The target was an anti-sigma factor antagonist from Candidatus Marinimicrobia.

Target sequence: MNIVEKDEIATLHVGGYLDAHTASKFESKIQELIQSEKYNIILNFANLEYISSAGLGVIMGNIEDIRNHDGDIKLTEMSDKIYRVFDLVGFPSLYEIYKTQEETESSFGSKS

Starting antibody Fv, with the heavy chain (HC) and light chain (LC) each numbered sequentially: VH: DVQLQESGPGLVKPSQSLSLTCTVTGYSGTKIYSRNWIRQFPGNKLEWMGYINYYGGAYYNPSLKSRISITRDTSKNQFFLQLNSVTTEDTATYYCAIFGAPPQYWGQGTLVTVSA VL: DIVLTQSPTIMSVSPGEKVTLTCSASSSVYTPFLYWYQQKPGSSPKVWIYSTSKLASGVPARFSGSGSGTSYSLTISSMEAEDAASYFCLQRYLRVFTFGGGTKLELK

Backbone model:
């Protein structure tokens, strides 16, 4: 997992397995962004191979604090396999999901 | 501006298939949101019929699963409803919609009458 | 399937009165997936409230939403003429969406 910052947007690149073993590290990365007052967050899943309820719970547990600061968590670059998990649990009804990183970055600018 | 427009025959005979097209304009297809069909019966009841997702996975109301098909043509930014073996009870206004967070994009609806 | 019940089917209200519309579910609904739609004759439904309590863009502040579990409400603090419409609740469970039967709100 690594953070890339550009134009007041922070992108967390998440790869491999996001499960009960790795969920606390994932949450720590999101919390680092919040503590640094970075509230425009992109989760890039291009290299994500697996996500469990523990990983989903980290996203759900942090969204309200970010939105209360006029920010958002936006999701991008999912494979079909990963998207099926998000779709089943209803994330498309709760989060903005984009095909590409570039489109997701642009979505934060459209608010101005 | 995102706009959705339903099109297709307004009259269908019993036992035939109902086929509708939804054309989406003003939306580049950048968001990964579901494309939905909803119908409204005489008497105002609404029924969600199904959706097709960005990856082509289609999911249906269990009450319609044996008769319904939702497909798409991404090159024309269109998606389609087919409802087989219709009866007069399928007479309704049919809406297409894009459901996001929140599900805010609806077409204006098209009346389809099933009658001999 | 979750069944959403809205009663009464028709409600007549005088201008300035407080309005409470109810939506009852046959089993517990996840509150972020509870929506309210407004529909006027000749128009498509418009999302009015989402995530139980969040107002859609352009919705007047006199509207509010609340609820949890199996019981949800849409409230208008003071009825205005333009609020006369049909109101529908909607919920999502897994990949399936279910509408309530609707309440037609009329101005007395």
């Amino acid at each position: 997992m690594n953070i890339v910052e550009k134009d007041e947007i922070a992108t967390l690149h998440v790869g491999g397995y996001l499960d009960a073993h790795t969920a606390s590290k994932f949450e720590s990365k999101i919390q680092e962004l919040i503590q640094s007052e970075k509230y425009n967050i992109i989760l890039n899943f291009a290299n994500l191979e697996y996500i469990s309820s523990a990983g989903l719970g980290v996203i759900m547990g942090n969204i309200e604090d970010i939105r209360n600061h006029d920010g958002d968590i936006k999701l991008t670059e999912m494979s079909d396999k990963i998207y099926r998990v998000f779709d089943l649990v209803g994330f498309p009804s709760l989060y903005e999901i984009y095909k590409t990183q570039e489109e997701t970055e642009s979505s934060f600018g459209s608010k101005s | 501006d995102v706009q959705l427009q339903e099109s297709g025959p307004g009259l269908v005979k019993p036992s035939q298939s109902l086929s509708l097209t939804c054309t989406v304009t003003g939306y580049s297809g950048t968001k990964i949101y579901s494309r939905n069909w909803i119908r409204q019966f005489p008497g105002n009841k609404l029924e969600w019929m199904g959706y097709i997702n960005y990856y082509g996975g289609a999911y249906y109301n269990p009450s319609l699963k044996s008769r319904i098909s939702i497909t798409r043509d991404t090159s024309k930014n269109q998606f389609f409803l087919q409802l087989n073996s219709v009866t007069t009870e399928d007479t309704a206004t049919y809406y297409c919609a894009i459901f996001g967070a929140p599900p805010q994009y609806w077409g204006q609806g098209t009346l389809v009458t099933v009658s001999a | 399937d979750i069944v959403l019940t809205q009663s009464p089917t028709i409600m007549s209200v005088s201008p300035g009165e407080k309005v409470t519309l109810t939506c009852s579910a046959s089993s517990s609904v996840y509150t972020p997936f509870l929506y309210w739609y407004q529909q006027k004759p000749g128009s498509s439904p418009k999302v009015w409230i989402y995530s139980t309590s969040k107002l859609a863009s352009g919705v007047p502040a006199r509207f509010s939403g609340s609820g949890s579990g199996t019981s949800y409400s849409l409230t208008i603090s003071s009825m205005e003429a333009e609020d006369a419409a049909s109101y529908f609740c909607l919920q999502r469970y897994l990949r399936v969406f279910t509408f309530g039967g609707g309440t037609k709100l009329e101005l007395k």

Every structure here, and every gain, loss or tie in binding, was computed rather than measured.

## LC Y30F

The LC Y30F mutant's engagement with the target likely faded. LC Tyr30, in CDR-L1, rested against the target's helical Met60, and phenylalanine did the same without the hydroxyl. Elsewhere, HC Lys31 gained a salt bridge to target Glu96, while LC Lys54 lost one to target Glu64. These contacts gave no clear reason for the decline, and the starting design remained the best design so far.

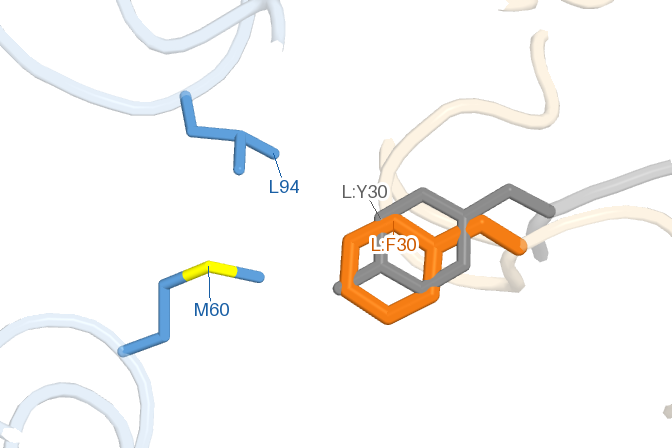
LC Y30F beside target Met60 and Leu94, with the old side chain in gray, the new one in orange and target residues in blue. Dashes in these pictures mark polar contacts in a single prediction; the text counts only contacts that most of the models share.

## HC T30F

HC T30F weakened predicted binding. In CDR-H1, HC Thr30 lay against the target's Tyr98 and Glu103, whereas phenylalanine found no lasting partner. The salt bridge between LC Lys54 and target Glu64 also disappeared. A large, rigid ring may have been unable to settle where the compact threonine sat.

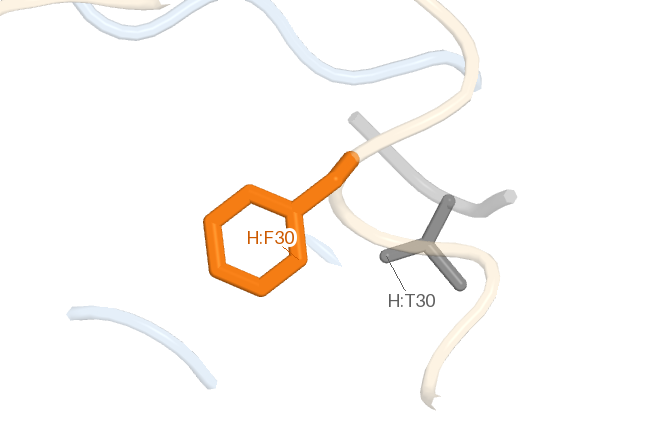
HC T30F, with the old binder laid onto the new pose and no target residue close enough to draw.

## HC A101S

Under HC A101S, modelled binding was much worse. HC Ala101, in CDR-H3, touched the target's Ser93, Leu94 and Tyr95. Serine added a hydrogen bond to the Ser93 backbone but let go of Tyr95, and HC Ile32 lost its backbone hydrogen bond with target Ile97. A small polar side chain probably suited this partly greasy patch poorly, and its new bond did not make up for the losses.

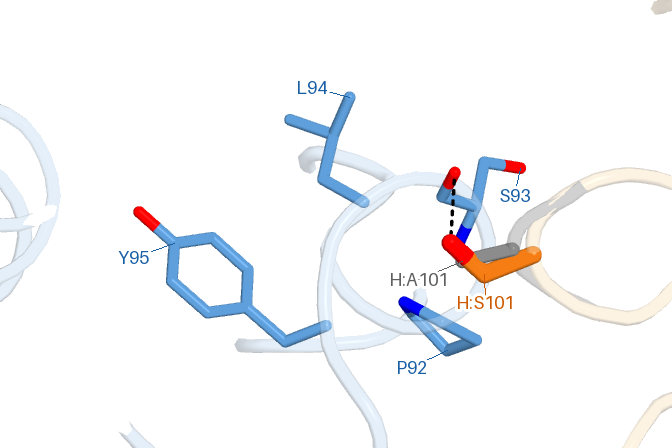
HC A101S with target Pro92, Ser93, Leu94 and Tyr95.

## LC Y30L

What LC Y30L produced was weaker predicted binding. Unlike the tyrosine, leucine could not keep hold of target Met60, perhaps because its reach was shorter. Reach could not be the whole story, since phenylalanine had kept that contact and still fallen behind. Tyrosine's ring and hydroxyl may both have mattered.

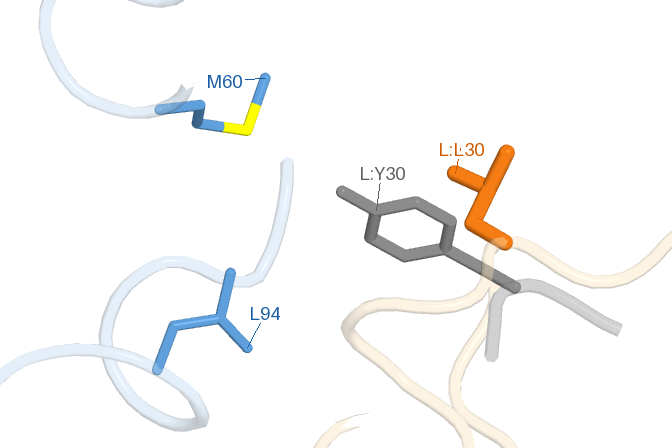
LC Y30L with target Met60 and Leu94.

## HC Y55K

The HC Y55K mutant's engagement with the target likely fell sharply. HC Tyr55, in CDR-H2, lay across the target's Ser79, Asp80 and Tyr83 and hydrogen-bonded to the backbone of Met78. Lysine stayed near Tyr83 and formed a salt bridge with Asp80, but gave up Met78 and Ser79. LC Arg92 also lost its salt bridge to target Asp87. Matching a nearby charge was apparently a poor trade for a broad ring with a well-placed hydroxyl.

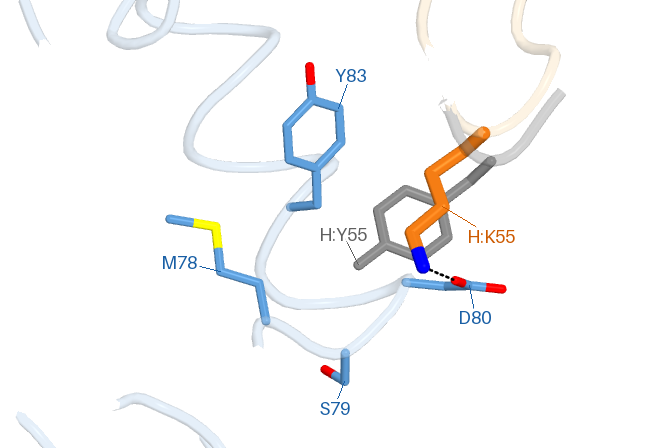
HC Y55K with target Met78, Ser79, Asp80 and Tyr83.

## LC R92I

LC R92I greatly weakened predicted binding. From CDR-L3, LC Arg92 had formed a salt bridge with target Asp87, hydrogen-bonded to that residue's backbone and to Ser93, and leaned on Gly90. With isoleucine, the antibody could not be placed reliably on the target. A short hydrocarbon side chain offers neither charge nor hydrogen bond donors, which plausibly explained the loss.

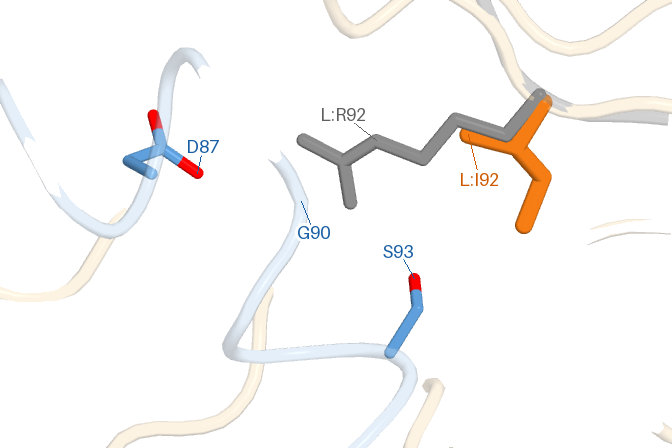
LC R92I laid onto the earlier design's pose, with target Asp87, Gly90 and Ser93.

## HC N53K

Under HC N53K, computed binding was far worse. HC Asn53, in CDR-H2, sat against Tyr83 on a target helix. The lysine mutant yielded no trustworthy bound structure, so its contacts were unknown. The longer, charged side chain may have been too much for a spot that held a small, neutral amide.

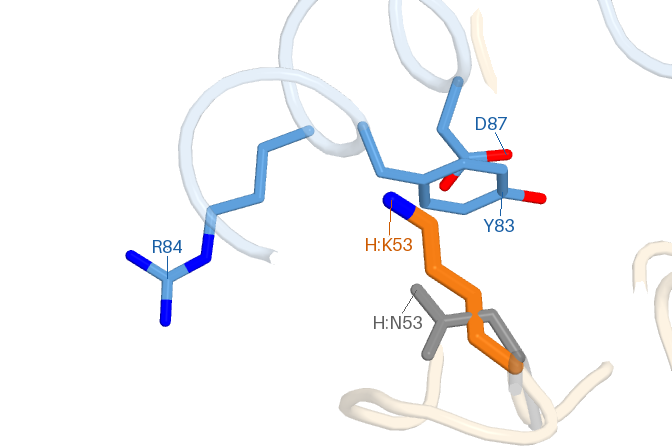
HC N53K laid onto the earlier design's pose, with target Tyr83, Arg84 and Asp87.

## LC F33L

What LC F33L produced was tighter predicted binding. LC Phe33, in CDR-L1, contacted the target's Gly90, Ser93 and Leu94. Leucine kept Ser93 and Leu94 but dropped Gly90, and HC Ile32 slipped away from target Lys99. The contacts alone did not explain the gain, though a smaller, more flexible hydrophobic group may have fitted more comfortably. This mutant became the best design so far, and LC F33L was carried forward.

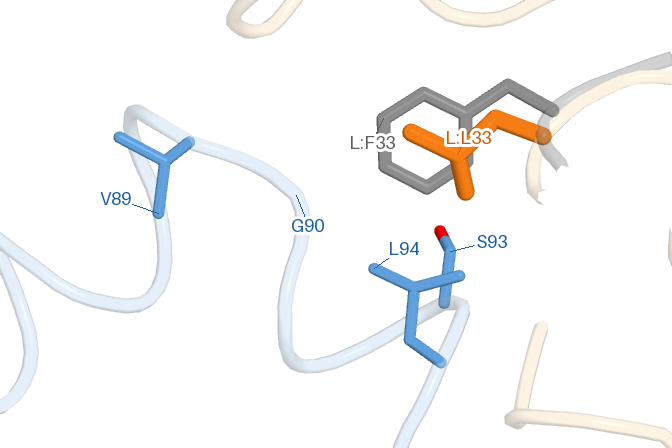
LC F33L with target Val89, Gly90, Ser93 and Leu94.

## HC Y51F

The HC Y51F mutant's engagement with the target likely dropped steeply. HC Tyr51, in CDR-H2, pressed against target Asp87 and hydrogen-bonded to it, while phenylalanine only grazed it. Because the two side chains differ only by a hydroxyl, that bond was the likely cause. An aspartate at an interface generally needs polar partners to replace the water it sheds.

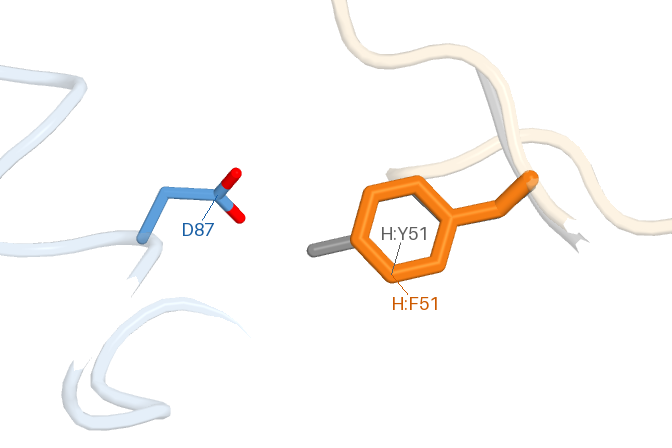
HC Y51F with target Asp87.

## HC Y55H

HC Y55H substantially weakened modelled binding. Histidine kept the tyrosine's contacts with target Asp80 and Tyr83, but lost Ser79 and the hydrogen bond to the Met78 backbone. Lysine had shown the same gaps, suggesting that the position needed tyrosine's particular length and shape to reach this target loop.

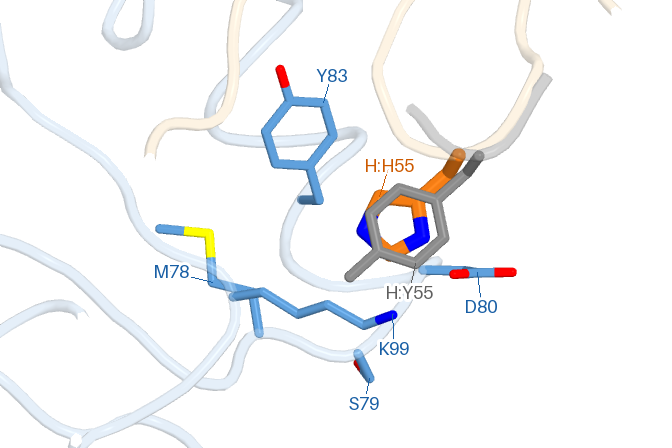
HC Y55H with target Met78, Ser79, Asp80, Tyr83 and Lys99.

## HC Y55G

Under HC Y55G, predicted binding was much worse. Removing the side chain left only a faint touch on target Asp80. HC Ile32 and HC Tyr54 made new contacts with target Tyr83, but these evidently did not compensate. All the replacements for HC Tyr55 had lost the bond to target Met78, and all had fared badly.

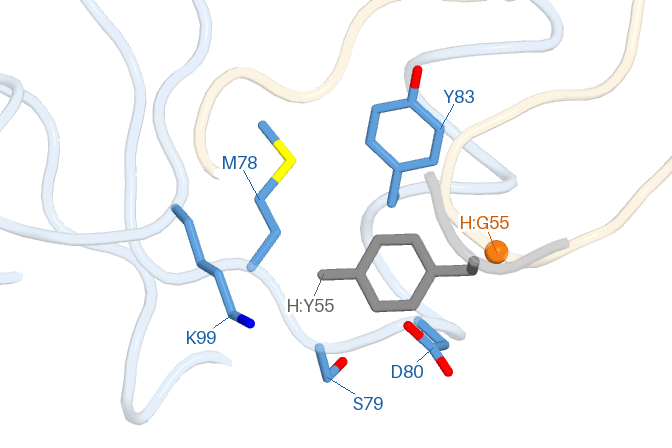
HC Y55G with target Met78, Ser79, Asp80, Tyr83 and Lys99.

## LC L94I

What LC L94I produced was far weaker computed binding. LC Leu94, in CDR-L3, made a hydrophobic contact with the target's helical Leu88. The isoleucine mutant gave no dependable binding pose. Isoleucine is the same size as leucine but branches closer to the backbone, so it may have disturbed the fit or the shape of the loop.

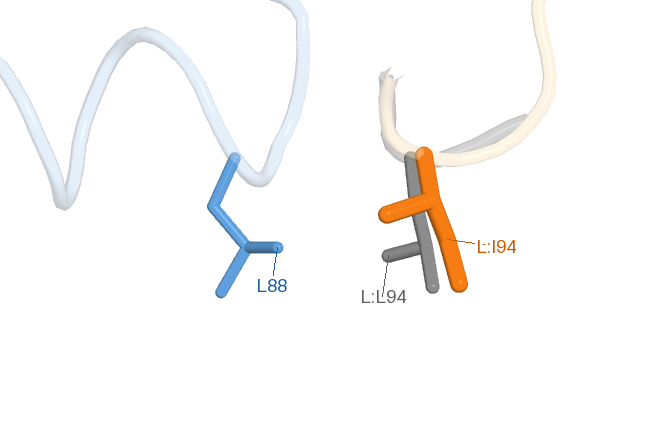
LC L94I with target Leu88.

## HC T30I

The HC T30I mutant's engagement with the target likely held steady. In the best design so far, HC Thr30 only brushed target Tyr98 and Glu103. Isoleucine sat more firmly against both, and HC Ile32 regained target Lys99, without any clear benefit. Isoleucine shares threonine's branching near the backbone, which may be why it was tolerated when phenylalanine was not. Threonine was kept.

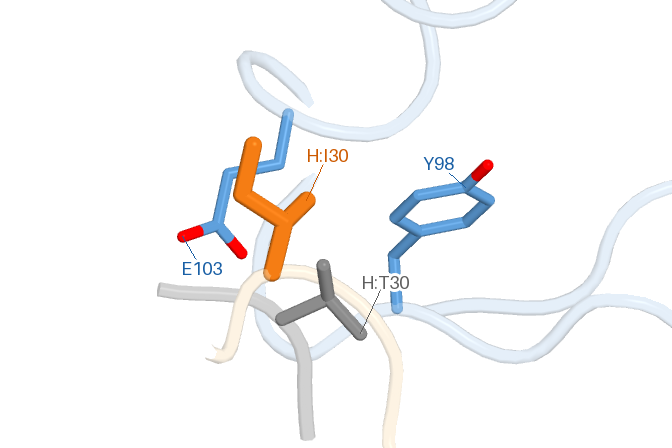
HC T30I with target Tyr98 and Glu103.

## HC A101Y

HC A101Y strengthened predicted binding. In the best design so far, HC Ala101 reached only the target's Leu94 and Tyr95. Tyrosine kept those and extended to Ser93 and Arg67, hydrogen-bonding to Arg67 and forming a backbone-to-backbone hydrogen bond with Pro92. Elsewhere, HC Tyr55 gained a hydrogen bond to target Lys99.

The ring probably filled space that alanine left empty, offering a nonpolar surface that serine could not. The mutant, carrying both LC F33L and HC A101Y, became the best design so far.

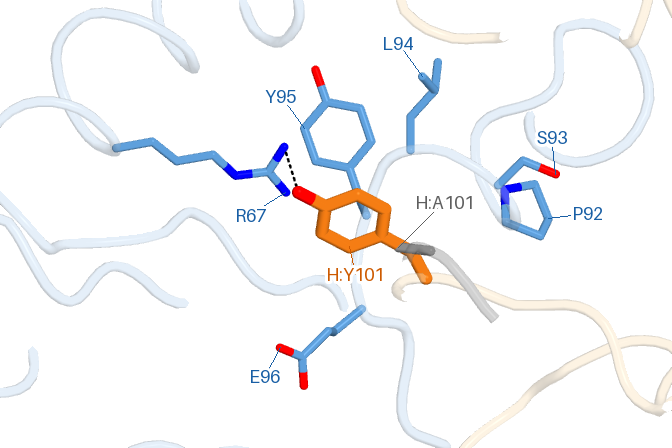
HC A101Y with target Arg67, Pro92, Ser93, Leu94, Tyr95 and Glu96.

## HC Y101F

Under HC Y101F, modelled binding was essentially unaffected. Phenylalanine covered the same target residues, Arg67, Ser93, Leu94 and Tyr95, but lacked the hydrogen bonds to Arg67 and Pro92. HC Thr30 also lost its backbone bonds to target Lys99 and Glu103. The tie suggested that the ring supplied most of the benefit at HC position 101, in contrast to HC position 51, where the hydroxyl mattered greatly. Tyrosine was kept.

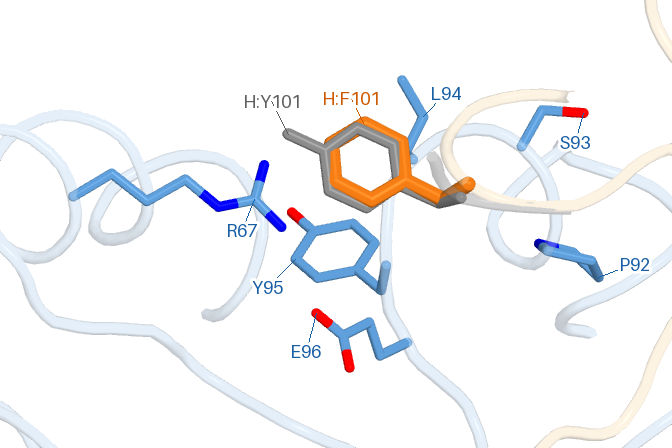
HC Y101F with target Arg67, Pro92, Ser93, Leu94, Tyr95 and Glu96.

## What the target wants from a binder

The best design overall combined LC F33L with HC A101Y. It was predicted to bind better than the starting antibody, with a confidently modelled interface.

Final sequence: VH: DVQLQESGPGLVKPSQSLSLTCTVTGYSGTKIYSRNWIRQFPGNKLEWMGYINYYGGAYYNPSLKSRISITRDTSKNQFFLQLNSVTTEDTATYYCAIFGYPPQYWGQGTLVTVSA VL: DIVLTQSPTIMSVSPGEKVTLTCSASSSVYTPLLYWYQQKPGSSPKVWIYSTSKLASGVPARFSGSGSGTSYSLTISSMEAEDAASYFCLQRYLRVFTFGGGTKLELK

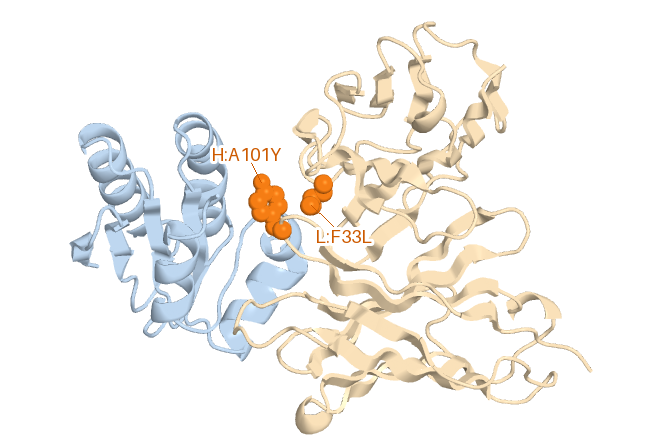
The final complex, with the target in pale blue, the binder in pale orange and the side chains that differ from the start as orange spheres.

The predictions favored surrounding target Asp87 with polar partners. LC Arg92 and HC Tyr51 were both costly to replace, and in the final model LC Arg95 and HC Asn53 also bonded to that aspartate. On either side, they favored tyrosine at HC position 55, reaching the target's Met78 backbone, and leucine at LC position 94, against target Leu88.

Around the target's Ser93, Leu94 and Tyr95, the predictions preferred an aromatic ring at HC position 101 and leucine over phenylalanine at LC position 33. Tyrosine did best at LC position 30, beside target Met60, while HC position 30 accepted either threonine or isoleucine.

The predictions argued against lysine at HC positions 53 and 55, serine at HC position 101 and phenylalanine at HC position 30. They also warned against assuming that a conservative swap was safe: removing the hydroxyl of HC Tyr51 or moving the branch of LC Leu94 carried a large computed penalty.